# Editing a nanobody against a nuclear transport factor 2 family protein

The target is a nuclear transport factor 2 family protein from a Dehalococcoidia bacterium.

Target sequence: MSQDEDRIAMLRRLYEAFNRRDIDAVLPMLTEDIDWPNMMERTRAVGHDEVRAYWEYQFTQVSPNVEPVAFEIDEDRVLVAVHQVIRALDGSIRSNTHIAHAYAFDGPLIASMHVYANMDDAWAGED

Starting nanobody, numbered sequentially along the chain: DVQLVESGGGLVQPGGSLRLSCAASESTFSKNIMAWYRQGPGEQRELVAVIARSGIPNYADSVKGRFTISRDNAKNMVYLLMSNLRPEDTAVYYCNRWEGEPWGQGTQVTVSS

Predicted starting complex, target first:
Amino acid sequence: MSQDEDRIAMLRRLYEAFNRRDIDAVLPMLTEDIDWPNMMERTRAVGHDEVRAYWEYQFTQVSPNVEPVAFEIDEDRVLVAVHQVIRALDGSIRSNTHIAHAYAFDGPLIASMHVYANMDDAWAGED
Amino acid sequence: DVQLVESGGGLVQPGGSLRLSCAASESTFSKNIMAWYRQGPGEQRELVAVIARSGIPNYADSVKGRFTISRDNAKNMVYLLMSNLRPEDTAVYYCNRWEGEPWGQGTQVTVSS
């Protein structure tokens, strides 16, 4: 498989694991110094411990489901069109949006992720 | 100034195949994720398949393994090859850019014995 195919396959597994709350399945896909968004506090989670703490806290507050719709390749980044449904813990829908994720890689592992309002912003926001 | 023309629908028996075509303007097509949607009687329009600018496809679970989306960037065309059709695939099929408006008239697919 090509590097792009491997990265897309990994991202599909990442979303599946996240949606079933399997944090232990996701962390090995991330570099030790992973830079991940903390959307609840508008800050960054850096490293496995901070990402785990953020996700564990998030799951006590809301029930997100994040489905990848389309994958685009931009040099060493993968951009993902995403359908995100956030439910309250009682099951009621809090939001239902289409957003974009941008993933940067260091070799086979994810080094950073950024969230954008849409795919056009993700394309423009490359760094 | 989006123009979308869907074609290729028709009446087919269960287990049959159809190939849908979508002609789009260059401005709609060339920089966009393209998609097929469908809307059955009394139902909401639902996403069926998408194809990235680069040609990477993604499918709804209900059609995975039976439908194939493709694009011809030189001709601004998107296709949906539907195989092993079932009565529940009966719908008006629409193409568009991802999250695009307005919609074309669609093409009717009817799967019935």
């Amino acid at each position: 498989m090509s590097q792009d195919e491997d990265r897309i396959a990994m991202l599909r597994r990442l979303y599946e694991a996240f949606n079933r709350r399997d944090i232990d399945a996701v962390l090995p896909m991330l570099t030790e110094d992973i830079d991940w968004p903390n959307m609840m506090e508008r800050t960054r989670a850096v490293g496995h411990d901070e990402v785990r703490a953020y996700w564990e806290y998030q799951f006590t507050q809301v029930s997100p489901n994040v489905e990848p719709v389309a994958f685009e390749i931009d040099e060493d980044r993968v951009l993902v069109a995403v359908h995100q449904v956030i439910r309250a813990l009682d099951g009621s829908i809090r939001s239902n949006t289409h957003i974009a994720h941008a993933y940067a890689f260091d070799g086979p592992l994810i080094a950073s992720m950024h969230v954008y309002a849409n795919m056009d912003d993700a394309w423009a926001g490359e760094d | 100034d989006v123009q979308l023309v869907e074609s290729g629908g028709g009446l087919v028996q269960p287990g049959g195949s159809l190939r849908l075509s979508c002609a789009a303007s260059e401005s709609t097509f060339s920089k966009n994720i393209m998609a097929w949607y469908r809307q059955g009687p009394g139902e909401q329009r639902e996403l069926v398949a998408v194809i990235a600018r680069s040609g990477i496809p993604n499918y709804a679970d209900s059609v995975k393994g039976r439908f194939t989306i493709s694009r011809d960037n030189a001709k601004n065309m998107v296709y949906l090859l539907m195989s092993n059709l079932r009565p529940e695939d009966t719908a008006v099929y629409y193409c568009n850019r991802w999250e695009g408006e307005p919609w074309g008239q669609g093409t009717q697919v009817t799967v019935s014995s």

All structures and binding effects described here are computed predictions, and none has been measured.

## Variant 1

With the starting nanobody as the template, what does I33→V in CDR1 do?

Prediction: The edit is predicted to be very harmful. I33 rests against target A70, E72 and M119, whereas the valine variant has no reliable bound model. Valine is one carbon shorter and may fall short of this surface. The template keeps I33.

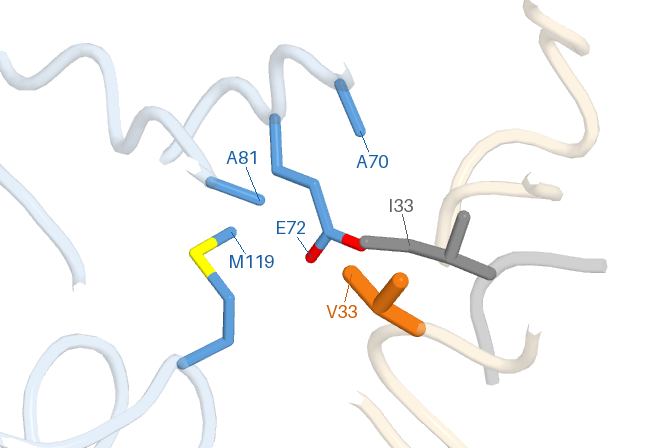
I33→V beside target A70, E72, A81 and M119, with the old side chain gray, the new one orange and target residues blue. These views use one predicted model apiece and draw its polar contacts as dashes; the description keeps to bonds found in a majority of the models.

## Variant 2

How does the aromatic edit I33→Y fare at the same position?

Prediction: Predicted affinity falls sharply. Again, no dependable complex emerges to compare with isoleucine's contacts. Since a smaller and a larger residue both fare badly, the space by target A70, E72 and M119 probably calls for a close match in shape. I33 stays.

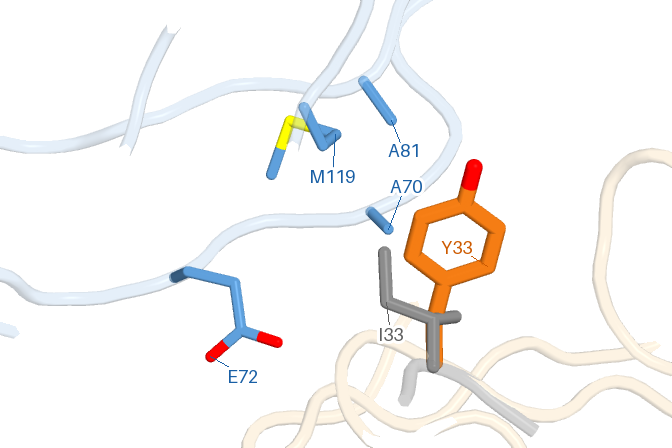
I33→Y with target A70, E72, A81 and M119.

## Variant 3

What follows when R53→G removes a long, charged side chain from CDR2?

Prediction: The edit is predicted to strengthen binding. R53 lies against target E72 and W123 and hydrogen-bonds to E72 through its backbone. Glycine gives up the packing but keeps the bond, while binder S54 and P57 gain backbone hydrogen bonds to target E72 and R12, respectively. Removing arginine may let the loop settle more closely. This variant becomes the template.

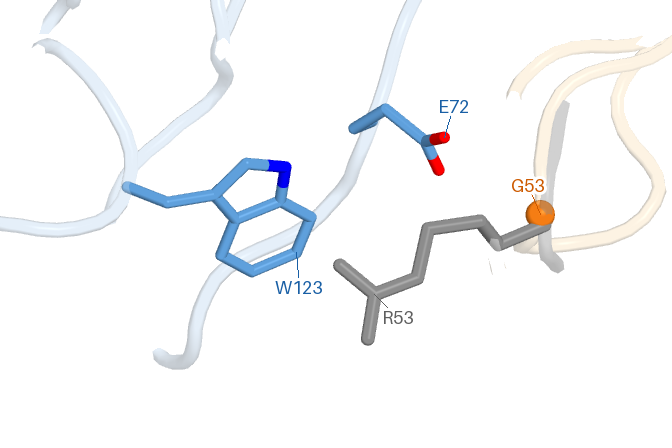
R53→G with target E72 and W123.

## Variant 4

What is the effect of S54→R, one step along CDR2?

Prediction: The predicted effect is strongly negative. S54 bonds to target E72 through its backbone, while arginine bonds to the backbone of target I73 instead. Binder I56 also loses its packing against target F71 and I73, suggesting that the long side chain displaces the loop. The template retains S54.

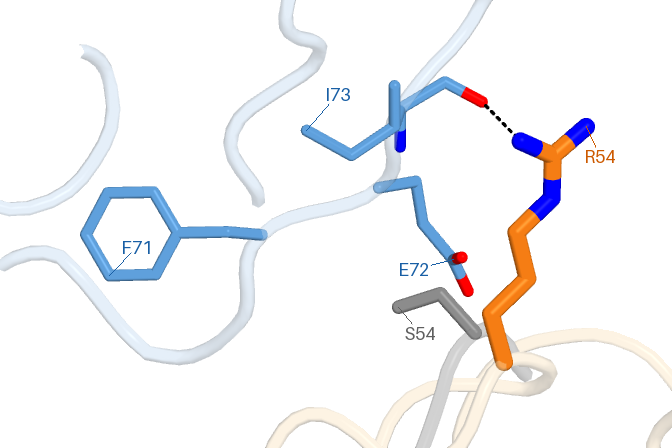
S54→R with target F71, E72 and I73.

## Variant 5

How does binding respond to A52→Y in CDR2?

Prediction: This edit is predicted to be highly damaging. Alanine's methyl group sits against target E72, and with tyrosine the nanobody cannot be placed with confidence. A broad, rigid ring probably has no room so close to the target strand. The edit is dropped.

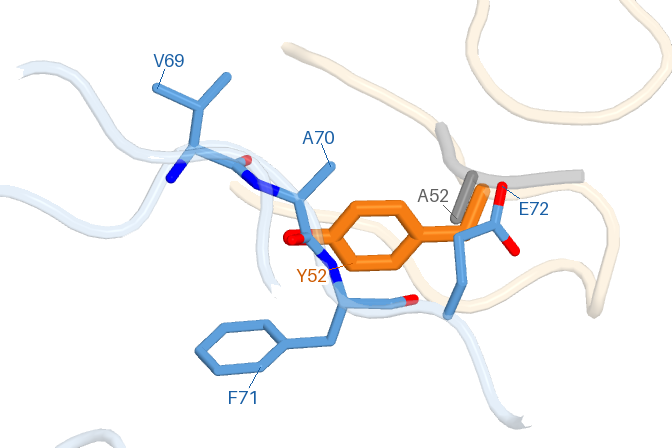
A52→Y, with the variant laid onto the earlier design's pose, beside target V69, A70, F71 and E72.

## Variant 6

What happens when P57→G replaces a rigid CDR2 residue with a flexible one?

Prediction: Binding is predicted to weaken greatly. The backbone of P57 accepts a hydrogen bond from target R12, but glycine only grazes that residue, and binder I56 loses contact with target F71. Proline's ring may hold the backbone in a shape that serves both contacts. P57 remains.

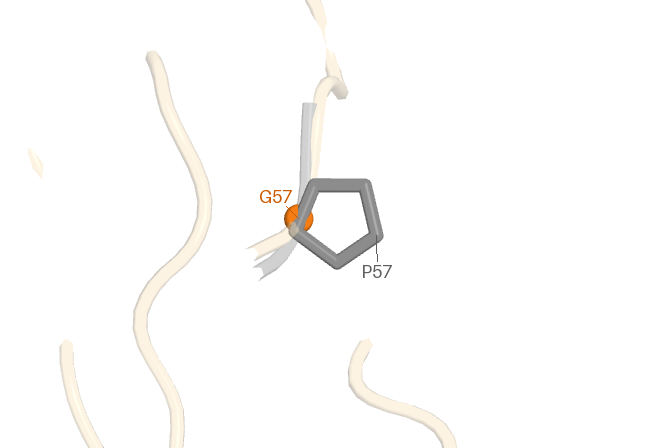
Close-up of P57→G, with no target residue near enough to be drawn.

## Variant 7

Where does G53→N, which adds a small polar side chain to CDR2, leave the design?

Prediction: The edit is predicted to be harmless, with no clear gain. Asparagine keeps glycine's backbone hydrogen bond to target E72. Binder S54 loses its own backbone bond to E72 and binder I56 no longer packs against target F71, so those losses alone need not be costly. The template keeps G53.

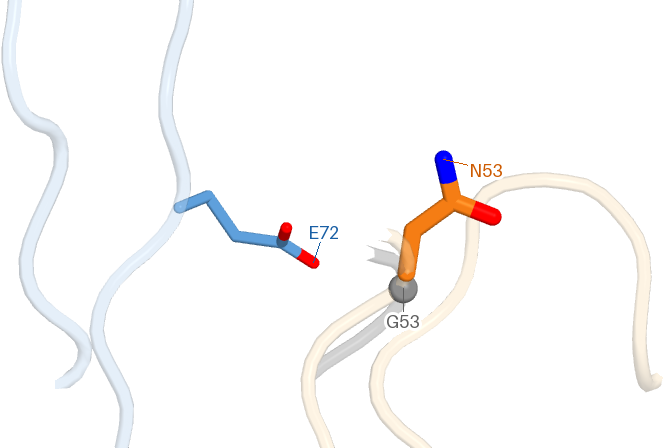
G53→N with target E72.

## Variant 8

What does the large ring introduced by P57→W do in CDR2?

Prediction: Predicted affinity falls steeply. Proline's backbone bonds to target R12, whereas the tryptophan variant yields no trustworthy complex. With glycine also faring poorly, proline's backbone constraint seems more important than side-chain size. The template is unchanged.

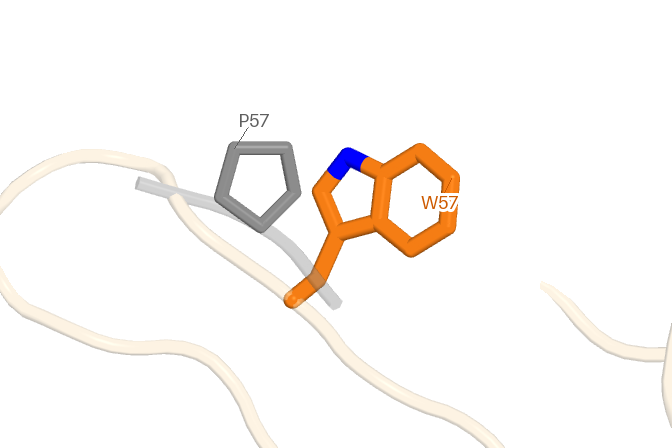
Close-up of P57→W, where no target residue lies close enough to show.

## Variant 9

What comes of adding a hydroxyl group to CDR2 with A52→S?

Prediction: The edit is predicted to be helpful. Serine preserves alanine's contact with target E72 and adds a hydrogen bond to the backbone of target F71. Binder S54 also gains a bond to the backbone of target I73. The target strand appears to offer free backbone groups that polar side chains can satisfy. This variant is the new template.

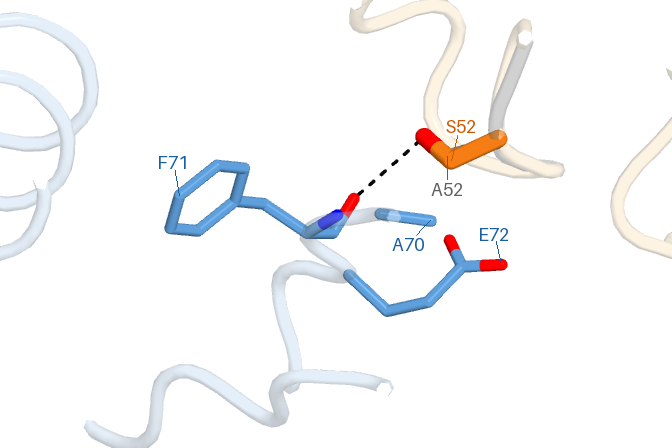
A52→S with target A70, F71 and E72.

## Variant 10

How does I56→L, a swap between isomers in CDR2, affect binding?

Prediction: It is predicted to weaken binding severely. Isoleucine nestles against target I8, F71 and I73, while leucine keeps only F71. Binder S54 loses its bond to target I73, binder P57 its bond to target R12, and binder N58 its packing on target V69. Moving the side chain's branch point seems to unseat much of the loop. I56 is retained.

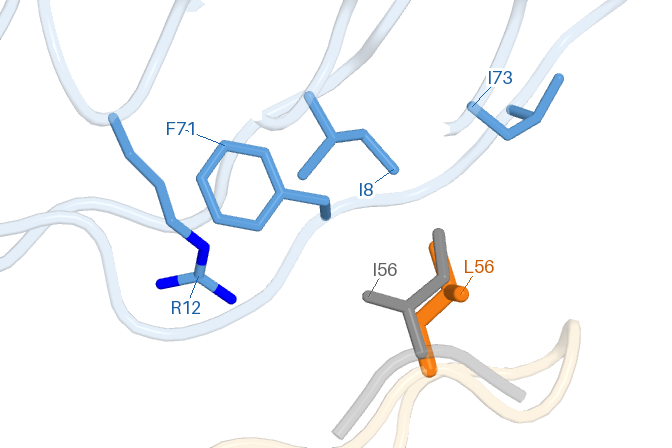
I56→L with target I8, R12, F71 and I73.

## Variant 11

What happens when S52→E puts an acidic side chain in CDR2, near target E72?

Prediction: The edit is predicted to be advantageous. Glutamate, like serine, hydrogen-bonds to the backbone of target F71, but it packs against target A70 instead of E72, and the nanobody shifts on the target.

Target E72 changes partners. It loses its hydrogen bonds with binder G53 and S54, gains packing and a backbone hydrogen bond from binder I33, and forms a salt bridge with binder R97. The benefit probably comes from this whole rearrangement, which keeps the F71 bond and gives E72 an opposite charge to pair with. The template now carries E52 and G53.

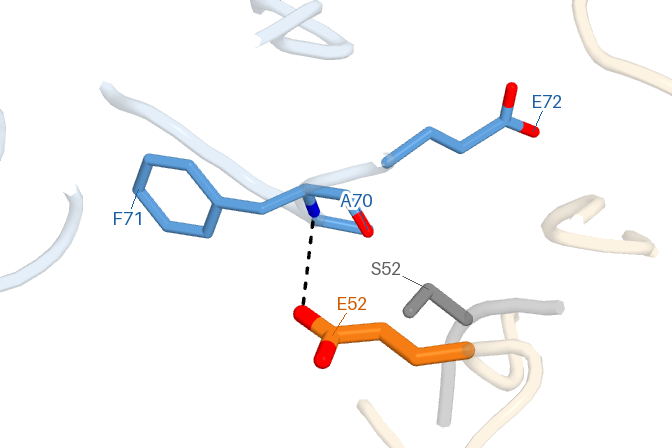
S52→E with target A70, F71 and E72.

## Variant 12

What is the result of G100→V in CDR3?

Prediction: The edit is predicted to be tolerated, leaving binding about the same. Glycine only brushes target N118 and D120, while valine packs against both. These polar residues may offer little reward for a hydrophobic contact. G100 stays in the template.

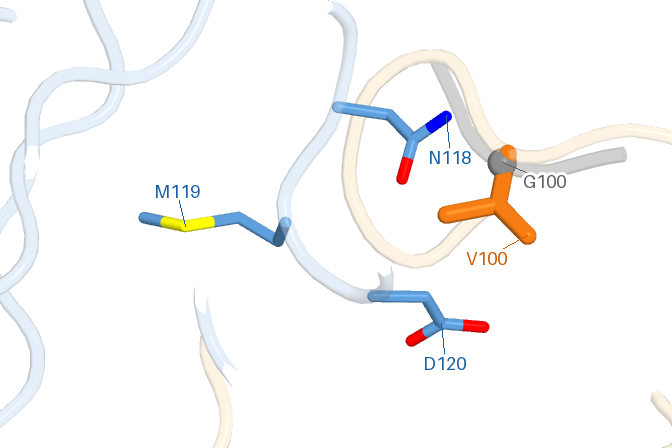
G100→V with target N118, M119 and D120.

## Variant 13

How does the design fare with W98→L in CDR3?

Prediction: The predicted effect is negative and large. Binder W98 packs against target V69, A81, V82, H98 and M119. Its side chain hydrogen-bonds to the backbone of target I99, and its backbone bonds to that of M119. The leucine variant gives no credible bound model, plausibly because leucine has neither the broad ring nor its NH donor. W98 is kept.

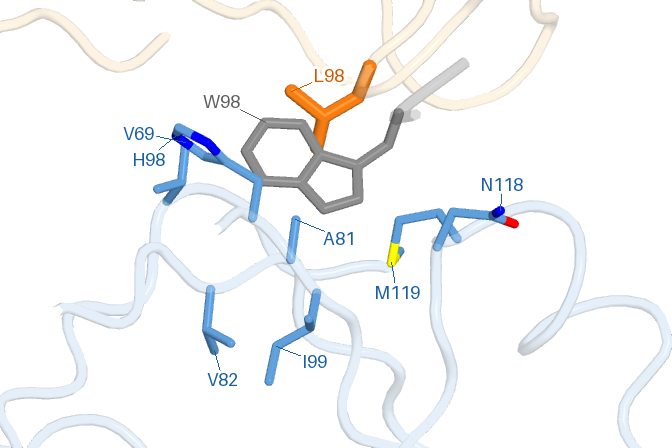
W98→L with target V69, A81, V82, H98, I99, N118 and M119.

## Variant 14

What about the compact, branched side chain of W98→V?

Prediction: This edit is also predicted to be very damaging. No reliable complex is modelled, and valine could neither cover tryptophan's surface nor bond to target I99 through its side chain. Together, the two replacements suggest that hydrophobicity alone is insufficient, though they do not separate the role of size from that of the hydrogen bond. The template stays as it is.

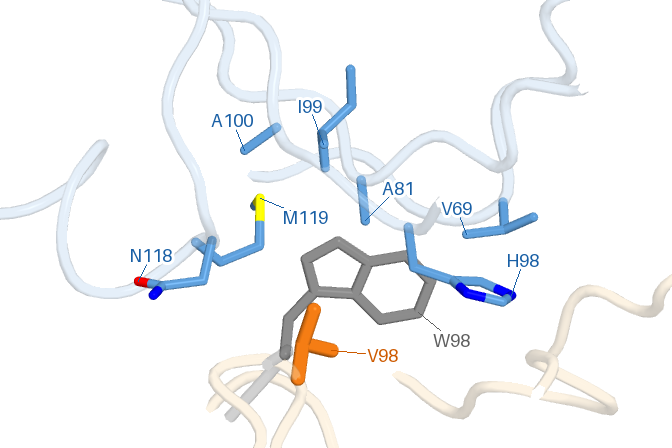
W98→V with target V69, A81, H98, I99, A100, N118 and M119.

## Variant 15

What does N32→S, a shorter polar residue in CDR1, do?

Prediction: Predicted affinity is essentially unchanged. Asparagine makes only glancing contact with target E72 and W123, and serine just skims E72. The position seems to contribute little with either residue. N32 remains.

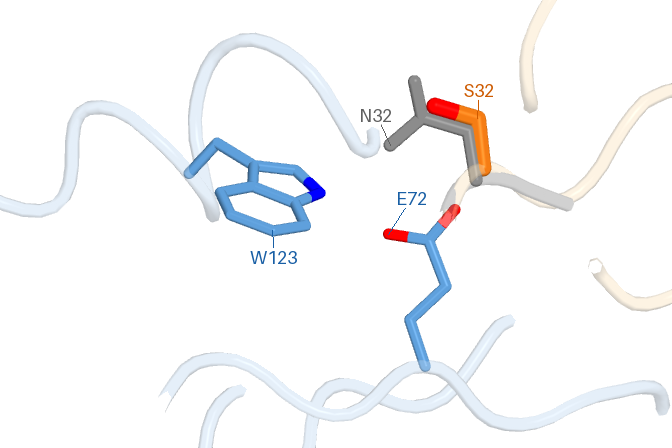
N32→S with target E72 and W123.

## Variant 16

What follows when G100→R brings a positive charge to CDR3, near target D120?

Prediction: The edit is predicted to be very harmful. Where glycine scarcely meets target N118 and D120, arginine packs against D120 and forms a salt bridge with it. These contacts look favorable and do not explain the outcome. The template keeps G100.

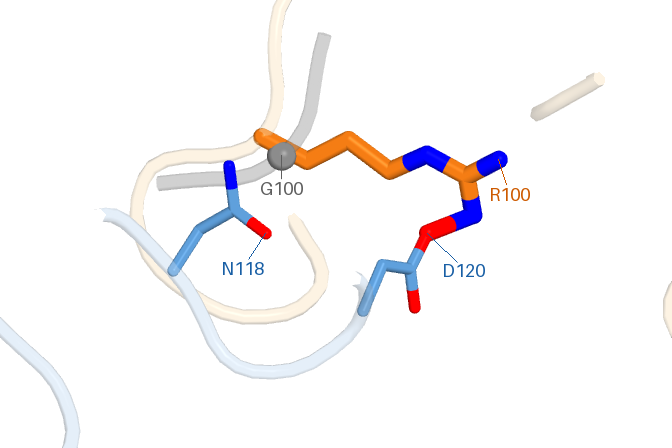
G100→R with target N118 and D120.

## What this target wants from a binder

The best design overall is variant 11, which carries R53→G and A52→E, the latter reached by way of serine. It is predicted to bind far more strongly than the starting nanobody, and its interface is modelled with confidence.

Final sequence: DVQLVESGGGLVQPGGSLRLSCAASESTFSKNIMAWYRQGPGEQRELVAVIEGSGIPNYADSVKGRFTISRDNAKNMVYLLMSNLRPEDTAVYYCNRWEGEPWGQGTQVTVSS

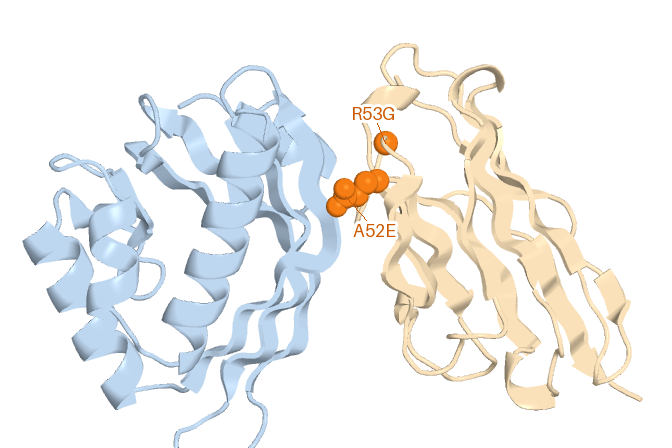
The whole final complex, with the target pale blue, the binder pale orange and the side chains that differ from the start as orange spheres.

The predictions favor tryptophan at binder position 98, where it covers a largely hydrophobic patch and bonds to the target's backbone. They also favor isoleucine at binder position 33, between the strand bearing target A70 and E72 and the helix bearing target M119.

At binder position 52, they favor a polar side chain that bonds to the backbone of target F71, glutamate above serine. Glycine or asparagine suits binder position 53. In the final model, binder R97 forms salt bridges with target E72 and D120, binder V50 and N58 meet target V69, and binder E99 lies against target H98 and N118, although none of these binder positions is varied. Binder S54, I56 and P57 are favored over their replacements, all tested before the shift in pose.

The predictions argue against smaller aliphatic residues at binder positions 33 and 98, tyrosine at 33 or 52, and arginine at 53, 54 or 100. They allow modest changes at binder positions 32 and 100, but an added contact, even a salt bridge, does not by itself raise predicted affinity.